Interviewer: The target is 2-hydroxymuconate tautomerase from Pseudomonas: MRSVRSLREMPYIEVYDFAANVEQRRAATQEITDSLCAAYGISKDIVTLFFQRVEPDGYGHGGRFGAAAEAQRIFIKIHAYPRFDQMRRLAADAVTQAVVRAYGVPAEAIALYFIERPPSQVAHAGVLAGD

The starting nanobody, numbered sequentially along its chain, is: QVQLQESGGGLVQAGGSLRLSCAASGTTIRILINGWYRQAPGKEREFVAAIADDGGTNYADSVKGRFTISRDNAKNTVYLQMNSLKPEDTAVYYCAVLALRRGSGDVKEYWGQGTQVTVSS

Co-folded model of the target and the binder:
């Protein structure tokens, strides 16, 4: 039986964190991946995470720079194909709680951005996924 | 345009089963994801289940273990098998798709008209 060809989704997540140690990032990798997979019904084998440490002189908030920007926030970008709104709501809650558990920070310190790309704007191995 | 036709709703006793179907017709391009939603009187529409192009599934916690979404690609039809029905499952059930339009790359959301499911106690 010839299966229907997959749209070859390769979702990835960018995590901007502060002074995280290896154990926090290890936990975040597992917890965030599991949470997104449960919310989106996808295999963990296709999900990639990138961690980007924010240095003190690389952060600003509320018009304040560096150490003066007291309300440090962990920003997360989730790049995936479009989903129904409720699936994003499930992902927002589950991923936020995963970050709370992994980093020990309050939910108020966490922001998630969903960056949805149609398959026509994603390429895998040189081929557009929508082709 | 994609048109969605739900069927299989009706009246059923608590503990019973129903199978909903959603057939897609019209100008079909590529369905990225099929989904089912429901809306009870006086409540917001809520997510029930979804099945992605690669077969991956997702369910609301309230229906896990009781409902199963599946797809027959030959018939361009998605199904919702509803077992162990409870009065709380009473709602209008809507089929929805996110469809990829070939060439343009746009993704559009389409909805069916809904089918009533009533679970008596």

Designer: Every structure and binding effect discussed here is computed, not measured.

Interviewer: What happens with L32→F and I33→V in CDR1, plus L98→I in CDR3?

Designer: Predicted affinity falls. F32 adds the target's Y81 and P82 to leucine's contact with P119, and I98 keeps the same partners. The shorter V33 holds target F84 but loses M87. No single edit can be blamed, and the starting design stays.

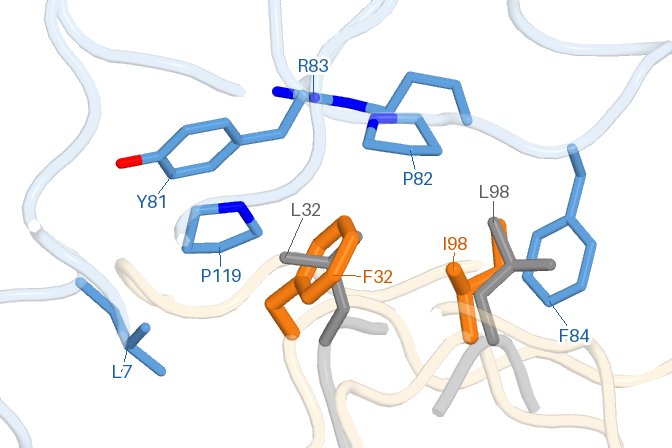
L98→I and L32→F near target Y81, P82, F84 and P119, with old side chains gray, new ones orange and target residues blue. Each close-up shows one of several predicted models, with close polar atoms joined by dashes; the text follows the consensus of the predictions, so the two can differ.

Interviewer: And I33→T alone?

Designer: Predicted affinity barely moves, so the edit is left out. Threonine keeps target F84 and gives up M87, while the binder's L98 loses target P82. A smaller, more polar residue seems tolerable here.

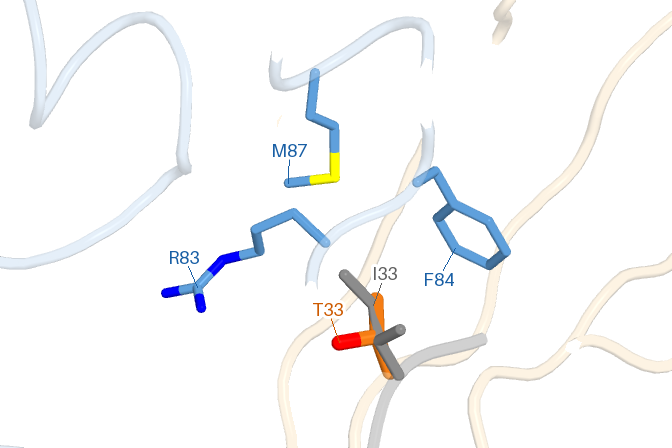
I33→T beside target R83, F84 and M87.

Interviewer: What about G56→D in CDR2 with L100→F in CDR3?

Designer: Binding is expected to stay about the same, and neither is kept. D56, like glycine, only grazes the target around G41. F100 reaches target L7 as well as P119, but the binder's G105 loses its backbone hydrogen bond to target S120, perhaps offsetting that gain.

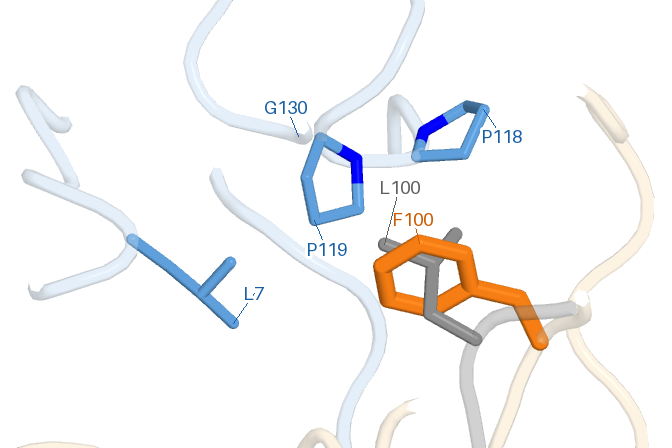
L100→F near target L7, P118 and P119.

Interviewer: Suppose we combine I33→Y, G35→D and D53→N?

Designer: This variant is expected to be a weaker binder and is dropped. Originally, I33 rests against target F84 and M87, G35 skims F84, and D53 has no steady partner. The variant has no reliable bound position, so added bulk or charge near F84 is only a possible cause.

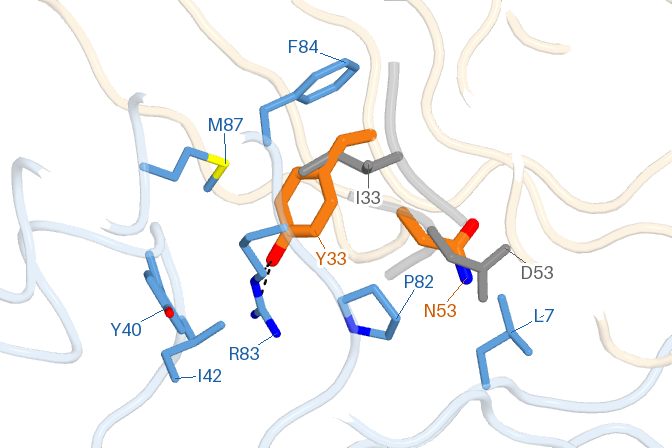
I33→Y and D53→N with target L7, R83, F84 and M87.

Interviewer: How do I33→E and N34→H fare in CDR1?

Designer: Predicted affinity falls sharply, so we keep the starting design. Again the binder's placement is uncertain. Glutamate may be ill suited to isoleucine's hydrophobic spot against target F84 and M87, though histidine could also matter, since N34 lies at the edge of F84.

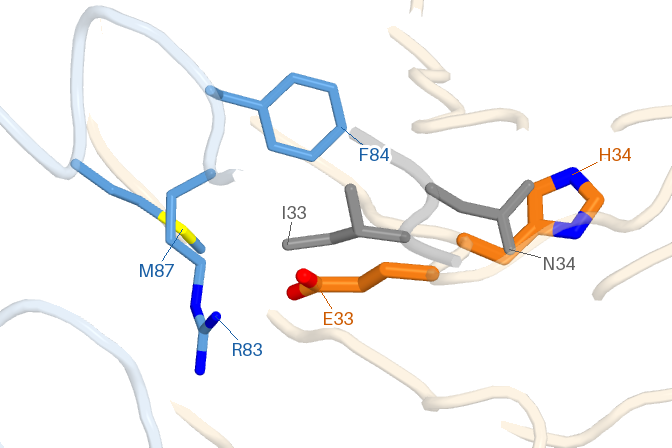
I33→E and N34→H near target R83, F84 and M87.

Interviewer: What does V107→F do in CDR3?

Designer: It is predicted to diminish binding and is set aside. The ring keeps valine's contacts with target P82 and P118 and adds P119. Elsewhere, the binder's I33 gains target R83, but its E109 comes close to target D85. Repulsion between those negative charges may outweigh the extra packing.

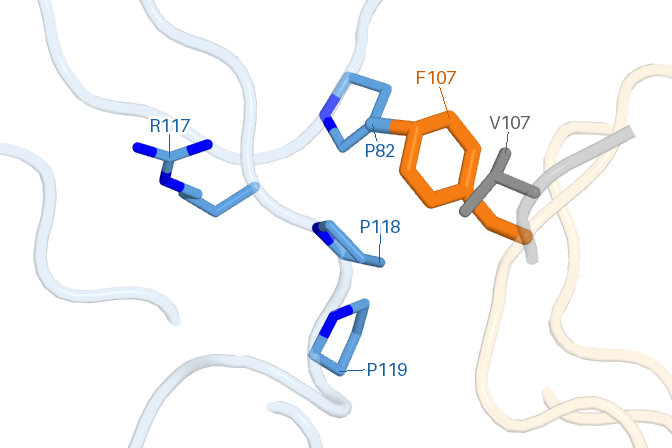
V107→F against target P82, P118 and P119.

Interviewer: And A50→Y in CDR2 with V97→W in CDR3?

Designer: Predicted affinity decreases, and both are discarded. Y50 retains alanine's contact with target M87, adds Y40 and hydrogen bonds to the A39 backbone, while position 97 still hardly reaches F84. But the binder shifts: its Y37 leaves target F84, and its N58 and G105 lose their hydrogen bonds. The added bulk may be hard to accommodate.

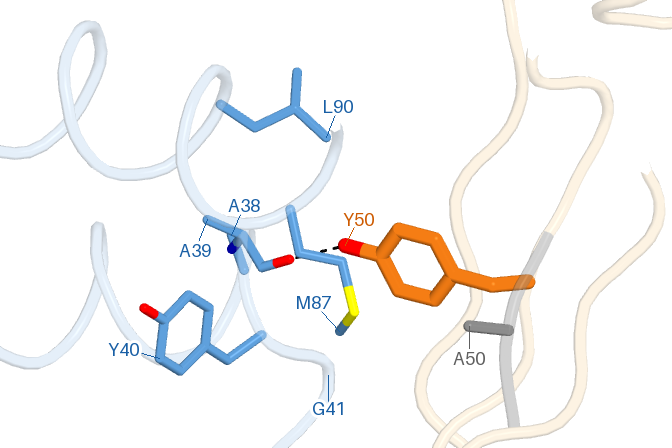
A50→Y near target A39, Y40 and M87.

Interviewer: What comes of R30→L in CDR1 with A52→N in CDR2?

Designer: Together they are predicted to boost binding, making this the best design so far. Neither original residue has a steady target contact. Now L30 lies against target G130, and the N52 amide hydrogen bonds to the backbone of target Y40 and G41. The binder's I33 also gains target R83. Either edit, or both, could be responsible.

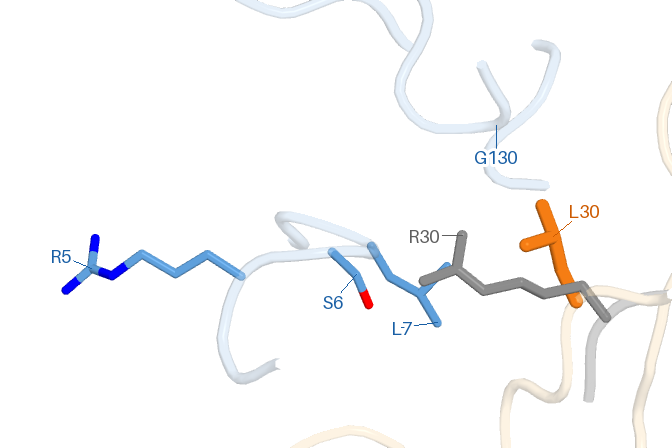
R30→L with target S6, L7 and G130.

Interviewer: Building on that, what about N58→V in CDR2?

Designer: Predicted affinity rises, and V58 joins the best design so far. Asparagine's hydrogen bonds to the backbone of target A38 and A39 give way to valine packing against Y40 and M87. The binder's framework N73 also meets target V4. Burying a small hydrophobic group probably pays more here than making hydrogen bonds that compete with water.

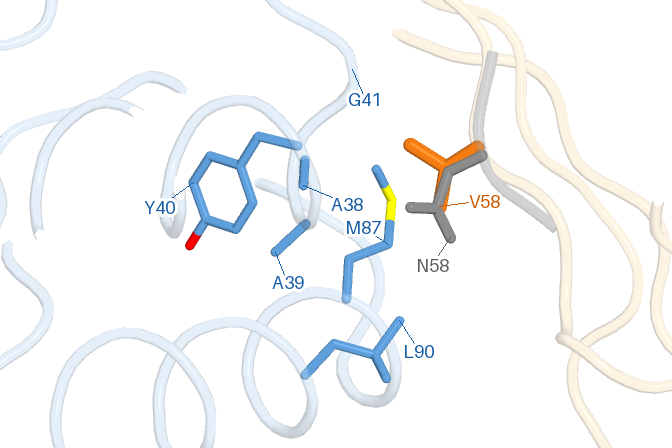
N58→V among target A38, A39, Y40 and M87.

Interviewer: How does G56→E turn out in the same loop?

Designer: It is expected to be a much weaker binder, so glycine stays. E56 packs against target I42, where glycine only brushes G41. However, the binder's N52 and V58 both lose target Y40, and its N73 loses V4. Aspartate seemed tolerable in the earlier pair, so glutamate's length or the newly edited surroundings may matter more than charge alone.

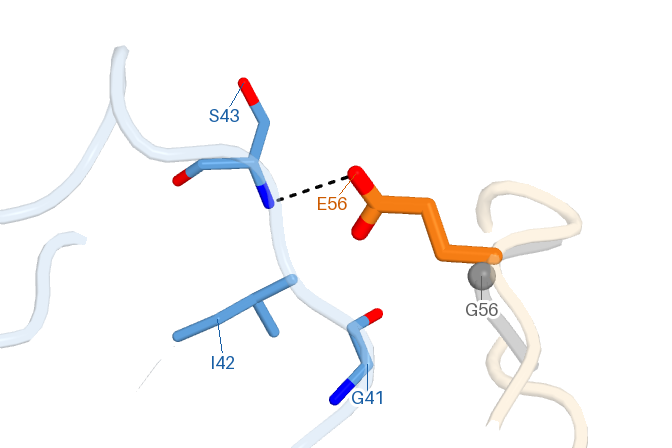
G56→E beside target G41, I42 and S43.

Interviewer: And A96→D, at the base of CDR3?

Designer: Predicted affinity is essentially unchanged, and alanine is retained. Both side chains touch target F84, although the binder's E109 now loses that ring. The contacts don't explain why a charge is tolerated here.

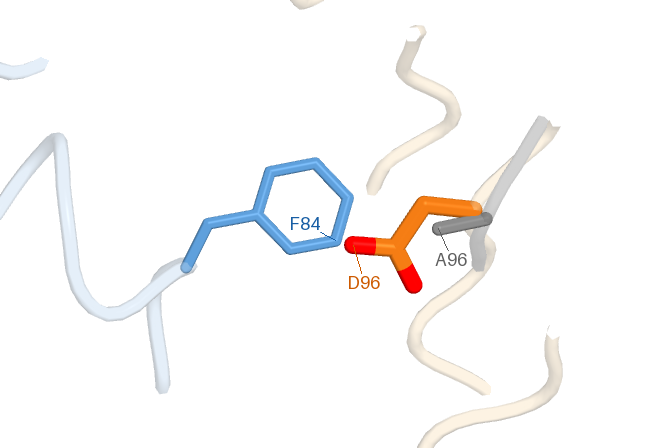
A96→D next to target F84.

Interviewer: What if V58→F, A96→L and V107→L come together?

Designer: Predicted affinity decreases steeply, and none is adopted. F58 keeps target M87 but trades Y40 for L90, L96 stays on F84, and L107 loses P118. The binder's L32 gains target Y81, but its A50, N73 and E109 lose contacts. Three larger side chains may collectively spoil the fit.

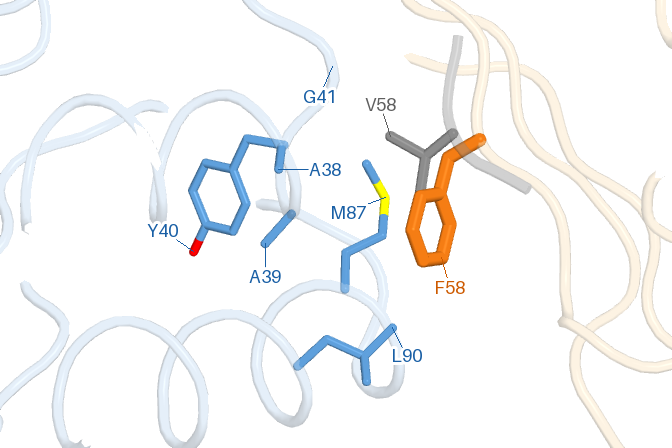
V58→F near target Y40, M87 and L90.

Interviewer: What about L32→M, I33→T and N34→G, all in CDR1?

Designer: Predicted affinity increases, and all three enter the best design so far. M32 keeps target L7 and P119 and exchanges P82 for Y81. T33 holds F84 without M87, and position 34 still only skims F84. Since I33→T alone made little difference earlier, methionine's flexibility or glycine's backbone freedom may help, but neither is isolated.

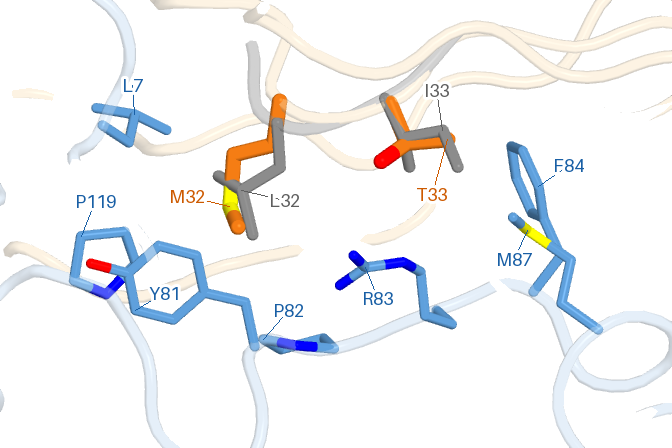
L32→M and I33→T with target L7, Y81, F84 and P119.

Interviewer: From there, how do M32→W and A96→Y do?

Designer: They are predicted to diminish binding and are not carried forward. W32 keeps target L7 and Y81 and hydrogen bonds to the P82 backbone, but loses P119. Y96 remains on F84. Despite some new packing elsewhere, the binder's L30 loses target L7, D53 loses its hydrogen bond to that residue's backbone, and A50 loses M87. The large rings may displace their neighbors.

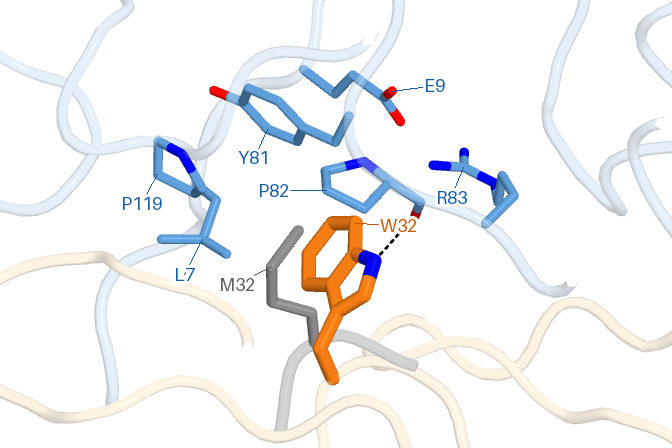
M32→W near target L7, Y81, P82 and P119.

Interviewer: And N52→D in CDR2 with G105→N in CDR3?

Designer: Predicted affinity falls, so the best design so far stands. N105 preserves the backbone hydrogen bond to target S120 and adds packing there. D52 forms a salt bridge with target R83, but approaches the similarly charged E9 and loses the hydrogen bonds to Y40 and G41. Aspartate lacks asparagine's amide donor, a plausible cause, though the edits aren't separated.

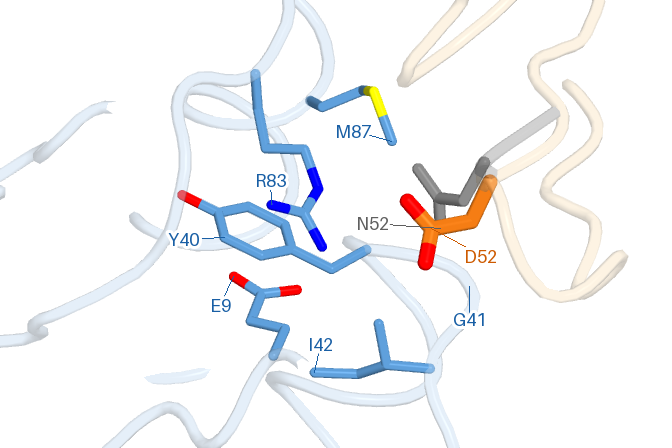
N52→D among target E9, Y40, G41 and R83.

Interviewer: Which design comes out best overall?

Designer: The one with R30→L, L32→M, I33→T, N34→G, A52→N and N58→V. It has a confidently modelled interface and is expected to be a far stronger binder than the start: QVQLQESGGGLVQAGGSLRLSCAASGTTILIMTGGWYRQAPGKEREFVAAINDDGGTVYADSVKGRFTISRDNAKNTVYLQMNSLKPEDTAVYYCAVLALRRGSGDVKEYWGQGTQVTVSS

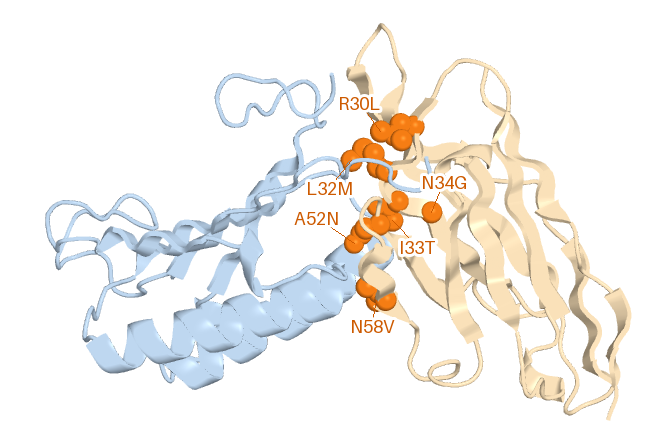
The whole final complex, with the target pale blue, the binder pale orange and side chains that differ from the start as orange spheres.

Interviewer: So what does this target want from a binder?

Designer: The predictions favor a largely hydrophobic surface centered on target F84, Q86 and M87, covered by the binder's T33, A50, A96, L98 and E109 and its framework aromatics Y37 and F47. They favor aliphatic side chains nearby: L30 and flexible M32 against target L7, M32 and L100 against P119, and compact valines at 58 against Y40 and at 107 against P82 and P118.

The favored hydrogen bonds include a neutral amide at binder position 52 to the backbone of target Y40 and G41, D53 to the L7 backbone, and the G105 backbone to S120.

The predictions argue against phenylalanine at 107 and glutamate at 56. Less firmly, since those edits come in groups, they disfavor large rings at 32, 33, 50, 58 and 96, and acids at 33 and 52. A new contact tends not to help when it costs existing ones or brings like charges together.